# Minibinder substitutions against a Neptunomonas histidine phosphatase family protein

The target is a histidine phosphatase family protein from Neptunomonas.

Target sequence: MRLLTLVRHAKSSWKDPDLTDYERPLNKRGRRDLPHAAQRCKAQLPPPDIIIASGAVRTWITATAIHQHFGLAVPLIEDDSLYLASAEAMAALLMGQSDHHVMLVGHNPGLTELVYALSGEALDKFPTSAILHLHLNLDDWADLHLDCGIISHFDYPKLHK

Starting binder: SLFSDEEFEEKVKEFREKRDVFREKMEGDEDGSLDKDEMNKKFQEIRSIFKELKAGYDDEDPEQKQAFLEVAEEYLHIMRMHQSQ

Predicted complex (target, then binder):
């Protein structure tokens, strides 16, 4: 069995037109929501063996906040193949992994599409700062396939308002 | 042990040759007459080559890593075709 945690980055800002998409910072809502989402992630989930995120500001800040709760022994890896990645690109990255529990911090719509591919669940929404945990029925990430897992946990800020 | 660049390139070529044969047979089967046991053996061969690539590519070499990710996407398509059989 393998464990997968999917995190959508915290909400970002479009206020500065001189920034690229890669550089967009969190907005006020994202900065408010992220510390609480990170704390809930630590409280509710088994620790990941590795955290992987693109270097885009919104994903990296999100991954860093979560990583702080799990500690320095957990590797935090920058991998730009996750930047605006499709479900297929995320699956390809996962197929190369060897760790038991992998956490990816990524972007929609790829995250929503990946959840559908792995679990058969068509989510109505995957909000910013959401955390979704899957149990995958495989011994090797190289055997990642359609309908190989189930959603065991899905959390997002609006549930706690 | 990790692949040299030449070993990696040869293994990728081997993967793609087997992938192409499998894909062409699956795409050409309009009447559903494919031998399912033969196709499963071909799929398992592709899977074995992919696992060798996974074990041997240098994930600190950007070129091997990028090529591995491309092969992994190609392999996903083959798995989807095989599962639809």
């Amino acid at each position: 069995m393998r464990l997968l945690t999917l995190v959508r980055h915290a909400k970002s800002s479009w206020k500065d037109p001189d920034l690229t998409d890669y550089e967009r910072p969190l907005n006020k809502r994202g900065r408010r929501d992220l510390p609480h989402a990170a704390q809930r992630c630590k409280a509710q989930l088994p620790p990941p063996d590795i955290i992987i995120a693109s270097g885009a500001v919104r994903t990296w800040i999100t991954a860093t906040a979560i990583h702080q709760h799990f500690g320095l022994a957990v590797p935090l890896i920058e991998d730009d193949s996750l930047y605006l990645a499709s479900a297929e690109a995320m699956a390809a990255l996962l197929m190369g992994q060897s760790d038991h529990h992998v956490m990816l911090v990524g972007h929609n719509p790829g995250l929503t599409e990946l959840v559908y591919a792995l679990s058969g669940e068509a989510l109505d929404k995957f909000p910013t700062s959401a955390i979704l945990h899957l149990h995958l029925n495989l011994d090797d990430w190289a055997d990642l396939h359609l309908d190989c897992g189930i959603i065991s946990h899905f959390d997002y800020p609006k549930l706690h308002k | 042990s990790l692949f040299s660049d030449e070993e990696f390139e040869e293994k990728v070529k081997e993967f793609r040759e087997k992938r192409d044969v499998f894909r062409e047979k699956m795409e050409g089967d309009e009447d559903g007459s494919l031998d399912k046991d033969e196709m499963n053996k071909k799929f398992q061969e592709i899977r074995s080559i992919f696992k060798e690539l996974k074990a041997g590519y240098d994930d600190e070499d950007p070129e091997q890593k990028q090529a591995f990710l491309e092969v992994a996407e190609e392999y996903l398509h083959i798995m989807r075709m095989h599962q639809s059989q």

All structures and binding effects here are model predictions, and experiments could show something different.

## 1. E73V

Binder Glu73, in helix 3, rests against target Glu88. Each mutant is compared with the reference, the best design so far, which here is the starting binder. E73V versus the reference: predicted binding is about equivalent, and the substitution is not kept.

Val73 only grazes target Glu88 and Ala92, while binder His77 gains a hydrogen bond to Glu88. Removing an acid from beside another acid might be expected to help, but the shorter side chain also gives up some contact, and these effects may cancel.

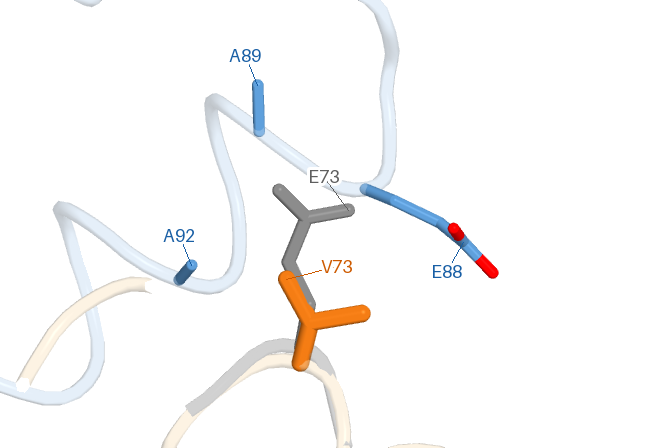
E73V beside target Glu88, Ala89 and Ala92, with the old side chain in gray, the new one in orange and target residues in blue. Only one of the repeated predictions is pictured each time, with dashes for its possible hydrogen bonds; a bond that most other predictions lack is treated as absent in the text.

## 2. F68L and Q83N

Both substitutions are in helix 3. Binder Phe68 lies against target Gly96, and Gln83 brushes target His145 and Leu146. With F68L and Q83N, the binder likely ranks far below the reference in predicted binding, and neither is kept.

The mutant has no reliably modelled binding position, so its contacts are unknown. Glycine leaves the target backbone exposed, and a flat phenyl ring may cover it better than a branched leucine. Asparagine also has less reach than glutamine, however, and the loss cannot be assigned to either substitution alone.

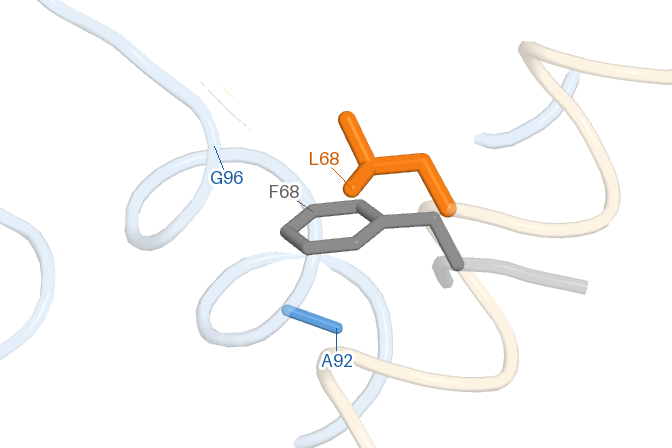
F68L with target Ala92 and Gly96.

## 3. R47K

Binder Arg47, in helix 2, forms a salt bridge with Asp143 in a target loop. If you make R47K, predicted binding goes down, so Arg47 stays.

Lys47 still pairs with Asp143, but binder Leu69 loses its contact with target Ala92. Positive charge alone is apparently not enough. Arginine's broad guanidinium group offers more ways to hydrogen-bond with a carboxylate than lysine's amine does, and it may hold the binder in a better orientation.

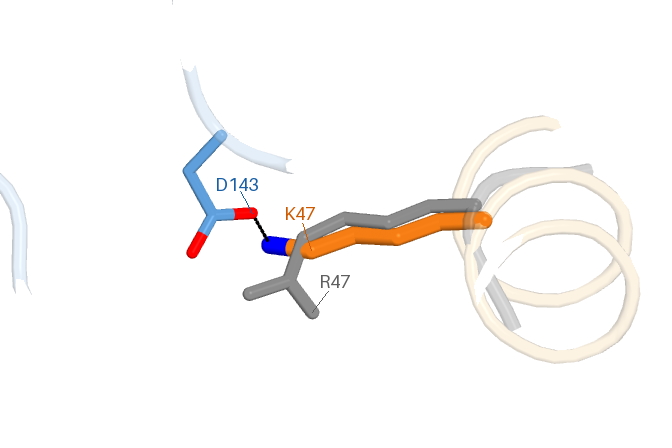
R47K with target Asp143.

## 4. F68Y

This substitution adds a hydroxyl to binder Phe68, the helix 3 ring that covers target Gly96. F68Y versus the reference: predicted binding is far worse, and the mutant is dropped.

No dependable model of the complex emerges. The hydroxyl may have too little room, or it may be buried without a hydrogen-bond partner. Together with the leucine-containing mutant, this suggests a snug site suited to the shape and nonpolar character of phenylalanine, though only tyrosine is tested alone.

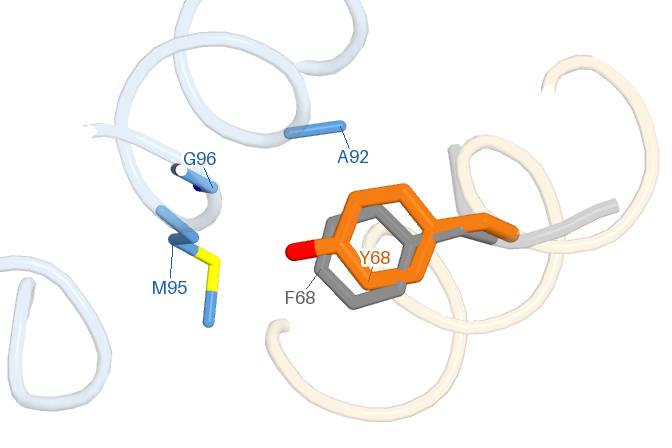
F68Y with target Ala92, Met95 and Gly96.

## 5. K54H

Binder Lys54, in helix 2, hydrogen-bonds to the backbone of target Met95 and Gln97, lies along Met95 and Gly96, and forms a salt bridge with Asp140. With K54H, the binder is predicted to bind far more weakly than the reference, and Lys54 stays.

The mutant's placement on the target is uncertain. Lysine seems well matched to this spot, where a target helix ends: its hydrocarbon stem can lie on the surface while its amine reaches backbone oxygens and an acid. Histidine is shorter, stiffer and mostly uncharged at neutral pH, so it probably cannot do all of this at once.

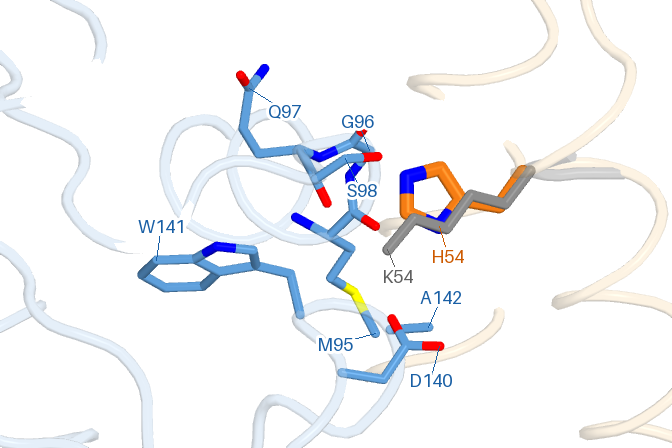
K54H overlaid on the reference pose, with target Met95 through Ser98 and Asp140 through Ala142.

## 6. R47L and E73N

Binder Arg47 in helix 2 pairs with target Asp143, and Glu73 in helix 3 touches target Glu88. If you make R47L and E73N together, predicted binding falls sharply, and both are discarded.

The binder can no longer be placed with confidence. Leucine cannot form a salt bridge, which makes R47L the likelier cause, since even lysine is unfavorable at 47 whereas position 73 accepts valine. Asn73 is not tested alone and may contribute too.

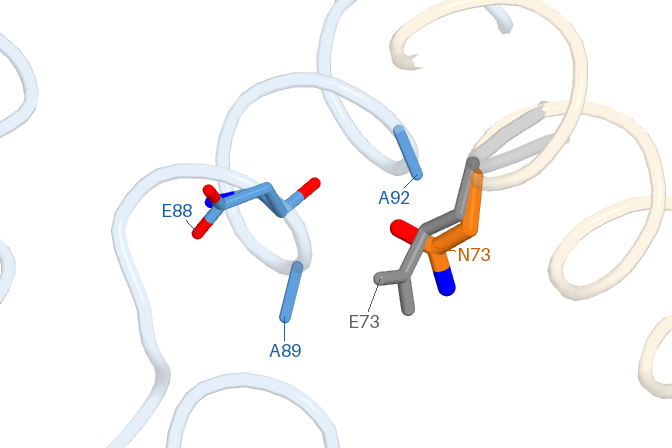
E73N with target Glu88, Ala89 and Ala92.

## 7. K54A and A72G

Binder Lys54 links helix 2 to target Met95, Gly96, Gln97 and Asp140, while Ala72 in helix 3 sits against target Ala92. K54A with A72G versus the reference: predicted binding is far worse, and the reference is unchanged.

There is no trustworthy bound structure to inspect. Alanine at 54 lacks both the reach and the charge of lysine. Glycine at 72 removes the methyl group facing Ala92 and tends to destabilize helices. Either could account for the result.

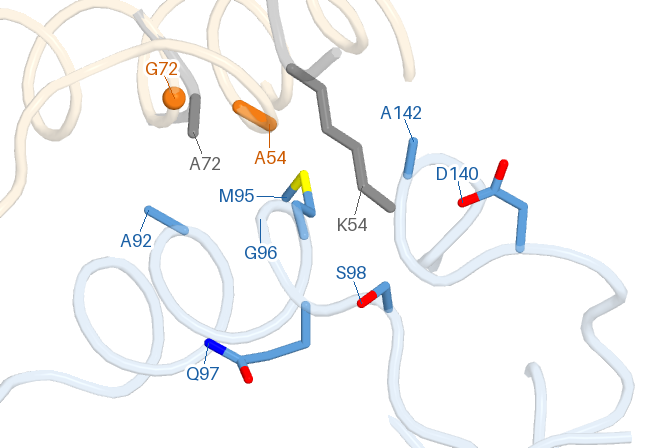
K54A and A72G with target Ala92, Met95 through Ser98, Asp140 and Ala142.

## 8. K54W and Y57S

Binder Lys54 contacts target Asp140 and the stretch from Met95 to Gln97. Tyr57, in a binder loop, only skims Gly96. With K54W and Y57S, the binder likely ranks far below the reference in predicted affinity, and neither is carried forward.

The modelling does not settle on a bound arrangement. Tryptophan is bulky and uncharged, probably a poor match for backbone oxygens and a carboxylate. Serine removes a ring that may support the binder's own fold, so the effects of the two substitutions cannot be separated.

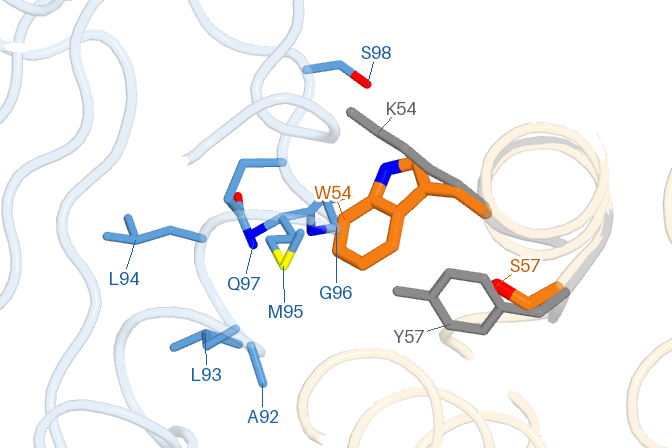
K54W and Y57S overlaid on the reference pose, with target Ala92 through Ser98.

## 9. K54I and Y75H

Binder Lys54 in helix 2 and Tyr75 in helix 3 both lie against target Met95, with Lys54 also bonding to the nearby backbone and Asp140. If you make K54I and Y75H, predicted binding drops steeply, so both original residues remain.

The mutant's contacts cannot be read reliably. Isoleucine offers hydrocarbon but no amine, and histidine puts a more polar ring beside the methionine. Either may hurt, although the large loss in every mutant lacking Lys54 suggests that its long, charged side chain is hard to replace.

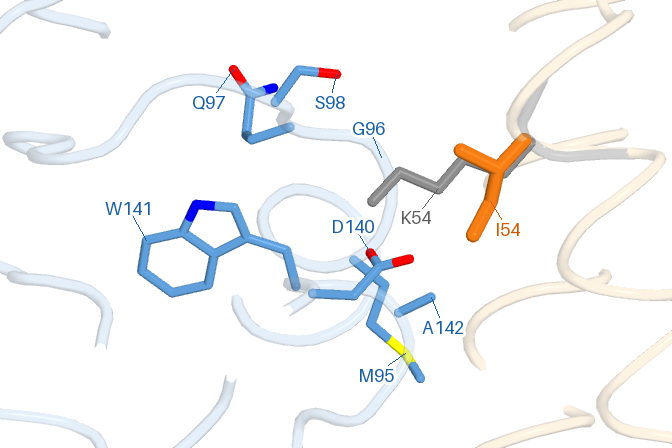
K54I overlaid on the reference pose, with target Met95 through Ser98 and Asp140 through Ala142.

## 10. Y75I

Here binder Tyr75, which leans on target Met95, changes on its own. Y75I versus the reference: predicted binding is roughly equivalent, and Tyr75 is retained.

Ile75 keeps the contact with Met95, and binder Ala72 now touches that methionine too. Elsewhere, binder Lys51 loses its salt bridge to target Asp140, and Leu69 loses contact with target Leu93. A nonpolar side chain seems sufficient at 75, with no need for an aromatic ring or a hydroxyl.

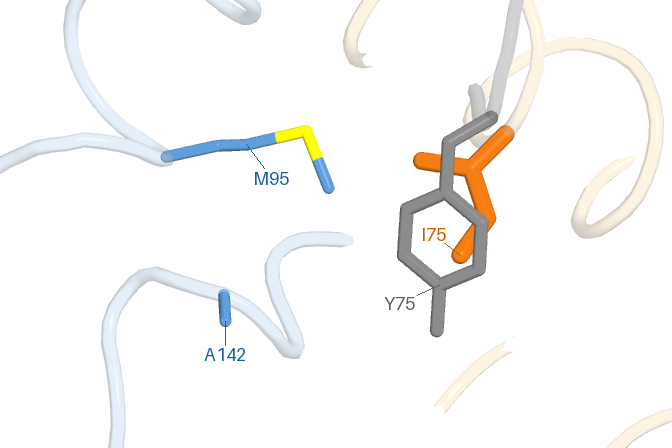
Y75I with target Met95 and Ala142.

## 11. R80T

Binder Arg80, in helix 3, lies against target Glu88 and Leu146 and forms a salt bridge with Glu88. With R80T, the binder likely ranks far above the reference in predicted binding. This mutant becomes the reference.

Thr80 makes only faint contact with Leu146, and the salt bridge is gone, so the contacts do not explain the gain. One possibility is that the long arginine crowds this part of the interface and a small residue lets the helix settle. A modelled salt bridge does not always mark a residue worth keeping.

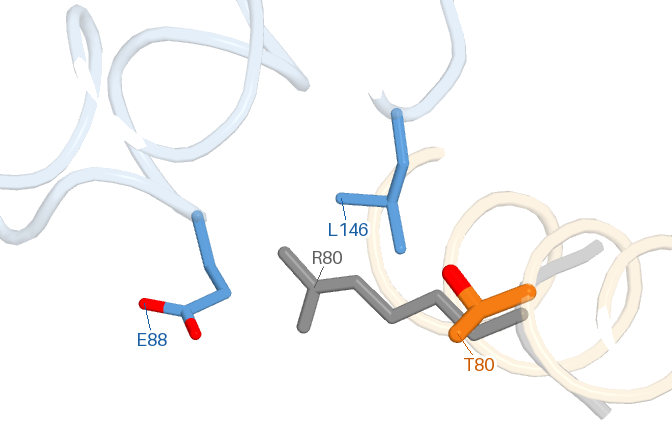
R80T with target Glu88 and Leu146.

## 12. A72F

Binder Ala72, in helix 3, faces target Ala92 at close range. If you make A72F in the reference, which now carries Thr80, predicted binding goes down a long way. Ala72 stays.

No convincing complex is obtained. Contact between two alanines implies that the helices approach closely, and a phenyl ring would probably force them apart. The earlier glycine mutant also fares poorly, consistent with alanine being a good fit, though that mutant lacks Lys54 as well.

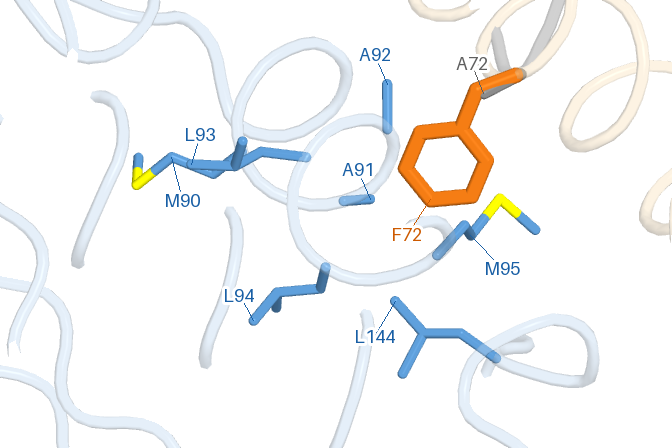
A72F overlaid on the reference pose, with target Met90 through Met95 and Leu144.

## 13. Y57F

This substitution removes the hydroxyl from binder Tyr57, the loop residue in marginal contact with target Gly96. Y57F versus the reference: predicted binding is about the same, and the substitution is not adopted.

Phe57 has no persistent contact with the target, so the hydroxyl and the light touch on Gly96 appear dispensable. Whether the ring matters remains open, because serine is tested only alongside K54W.

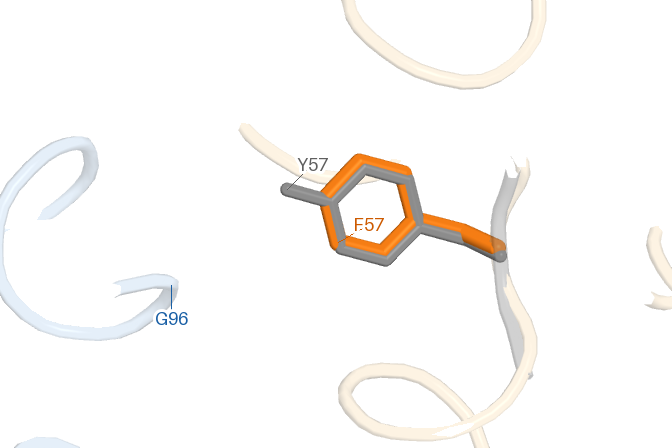
Y57F with target Gly96.

## 14. K51A

Binder Lys51, in helix 2, forms salt bridges with target Asp140 and Asp143 and rests on Ala142 between them. With K51A, the binder is expected to bind far more weakly than the reference, so Lys51 is kept.

The binding position becomes uncertain. Alanine removes both the charge that complements this acidic loop and the stem that covers Ala142. Y75I loses the Lys51 bridge to Asp140 at little predicted cost, so the pairing with Asp143, the packing or the charge in general may matter more.

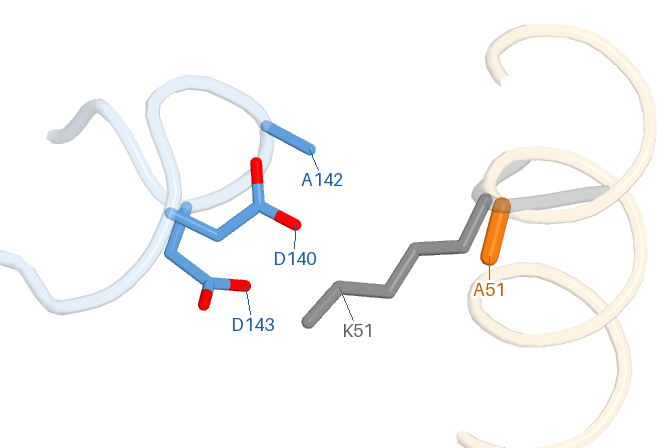
K51A with target Asp140, Ala142 and Asp143.

## 15. E30K

Binder Glu30 sits in a loop and makes no lasting contact with the target. If you make E30K, predicted binding goes up. The mutant, carrying R80T and E30K, becomes the reference.

Lys30 also stays clear of the target, so direct contacts offer no explanation. The charge reversal might ease repulsion within the binder's acid-rich loop, or make the binder less negative as it approaches an acidic target patch.

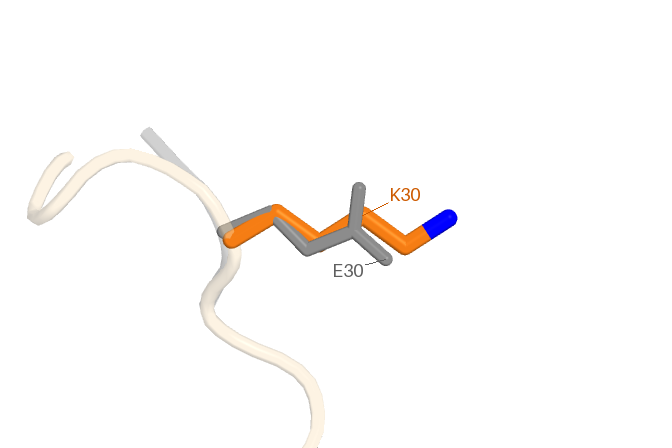
E30K, with no target residue close enough to be drawn.

## 16. F22Y and D58Q

Binder Phe22 is in helix 1 and Asp58 is in a loop, and neither consistently touches the target. F22Y with D58Q versus the reference: predicted binding is better, and both are carried forward.

Tyr22 and Gln58 make no stable target contacts either. D58Q removes another negative charge, and F22Y adds a hydroxyl that could affect the binder's own fold. Any benefit is presumably indirect, and neither substitution can be credited alone.

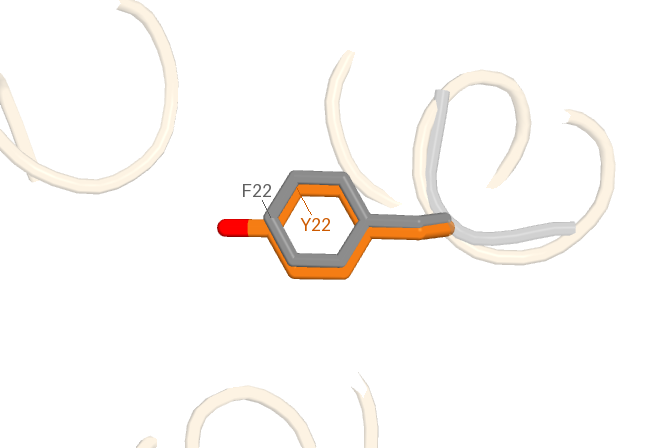
F22Y, with no target residue close enough to be drawn.

## The resulting design

The best design overall carries F22Y, E30K, D58Q and R80T. Its predicted binding is far better than that of the starting binder, and its interface is modelled with confidence.

Final binder: SLFSDEEFEEKVKEFREKRDVYREKMEGDKDGSLDKDEMNKKFQEIRSIFKELKAGYQDEDPEQKQAFLEVAEEYLHIMTMHQSQ

Most of the starting contacts persist. Position 80 no longer contributes appreciably, while binder Leu76 now also touches target Glu88, and Gln83 rests on His145 and hydrogen-bonds to the backbone of Leu146. This fits the idea of helix 3 settling closer, but does not show which substitution causes it.

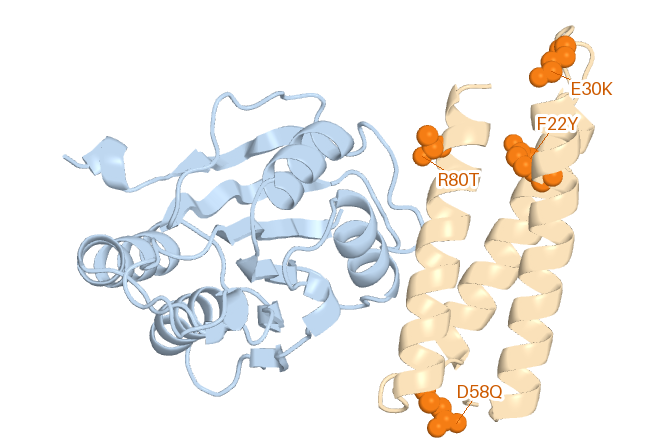
The final complex, with the target in pale blue, the binder in pale orange and side chains that differ from the start as orange spheres.

## What this target wants from a binder

The predictions favor long, positive side chains on binder helix 2, facing the target's acidic loop. Arginine is preferred to lysine at 47, opposite Asp143. Lys51 spans Asp140 and Asp143, and Lys54 joins Asp140 to the backbone of Met95 and Gln97. Every mutant that puts a neutral residue at one of these positions has far worse predicted binding.

Against the target helix, the predictions favor a close, nonpolar fit: phenylalanine at 68 over Gly96, alanine at 72 against Ala92, and tyrosine or isoleucine at 75 on Met95. A hydroxyl on the ring at 68 and a bulky ring at 72 are best avoided. Binder Phe50, Lys65, Leu69, Leu76 and Met79 also contact the target, but their preferences are untested.

At the margins, positions 73 and 57 tolerate valine and phenylalanine respectively, while the small threonine is strongly favored over arginine at 80 despite the lost salt bridge. Away from the interface, the predictions favor Lys30 and the pair Tyr22 and Gln58, possibly because they leave the binder less acidic.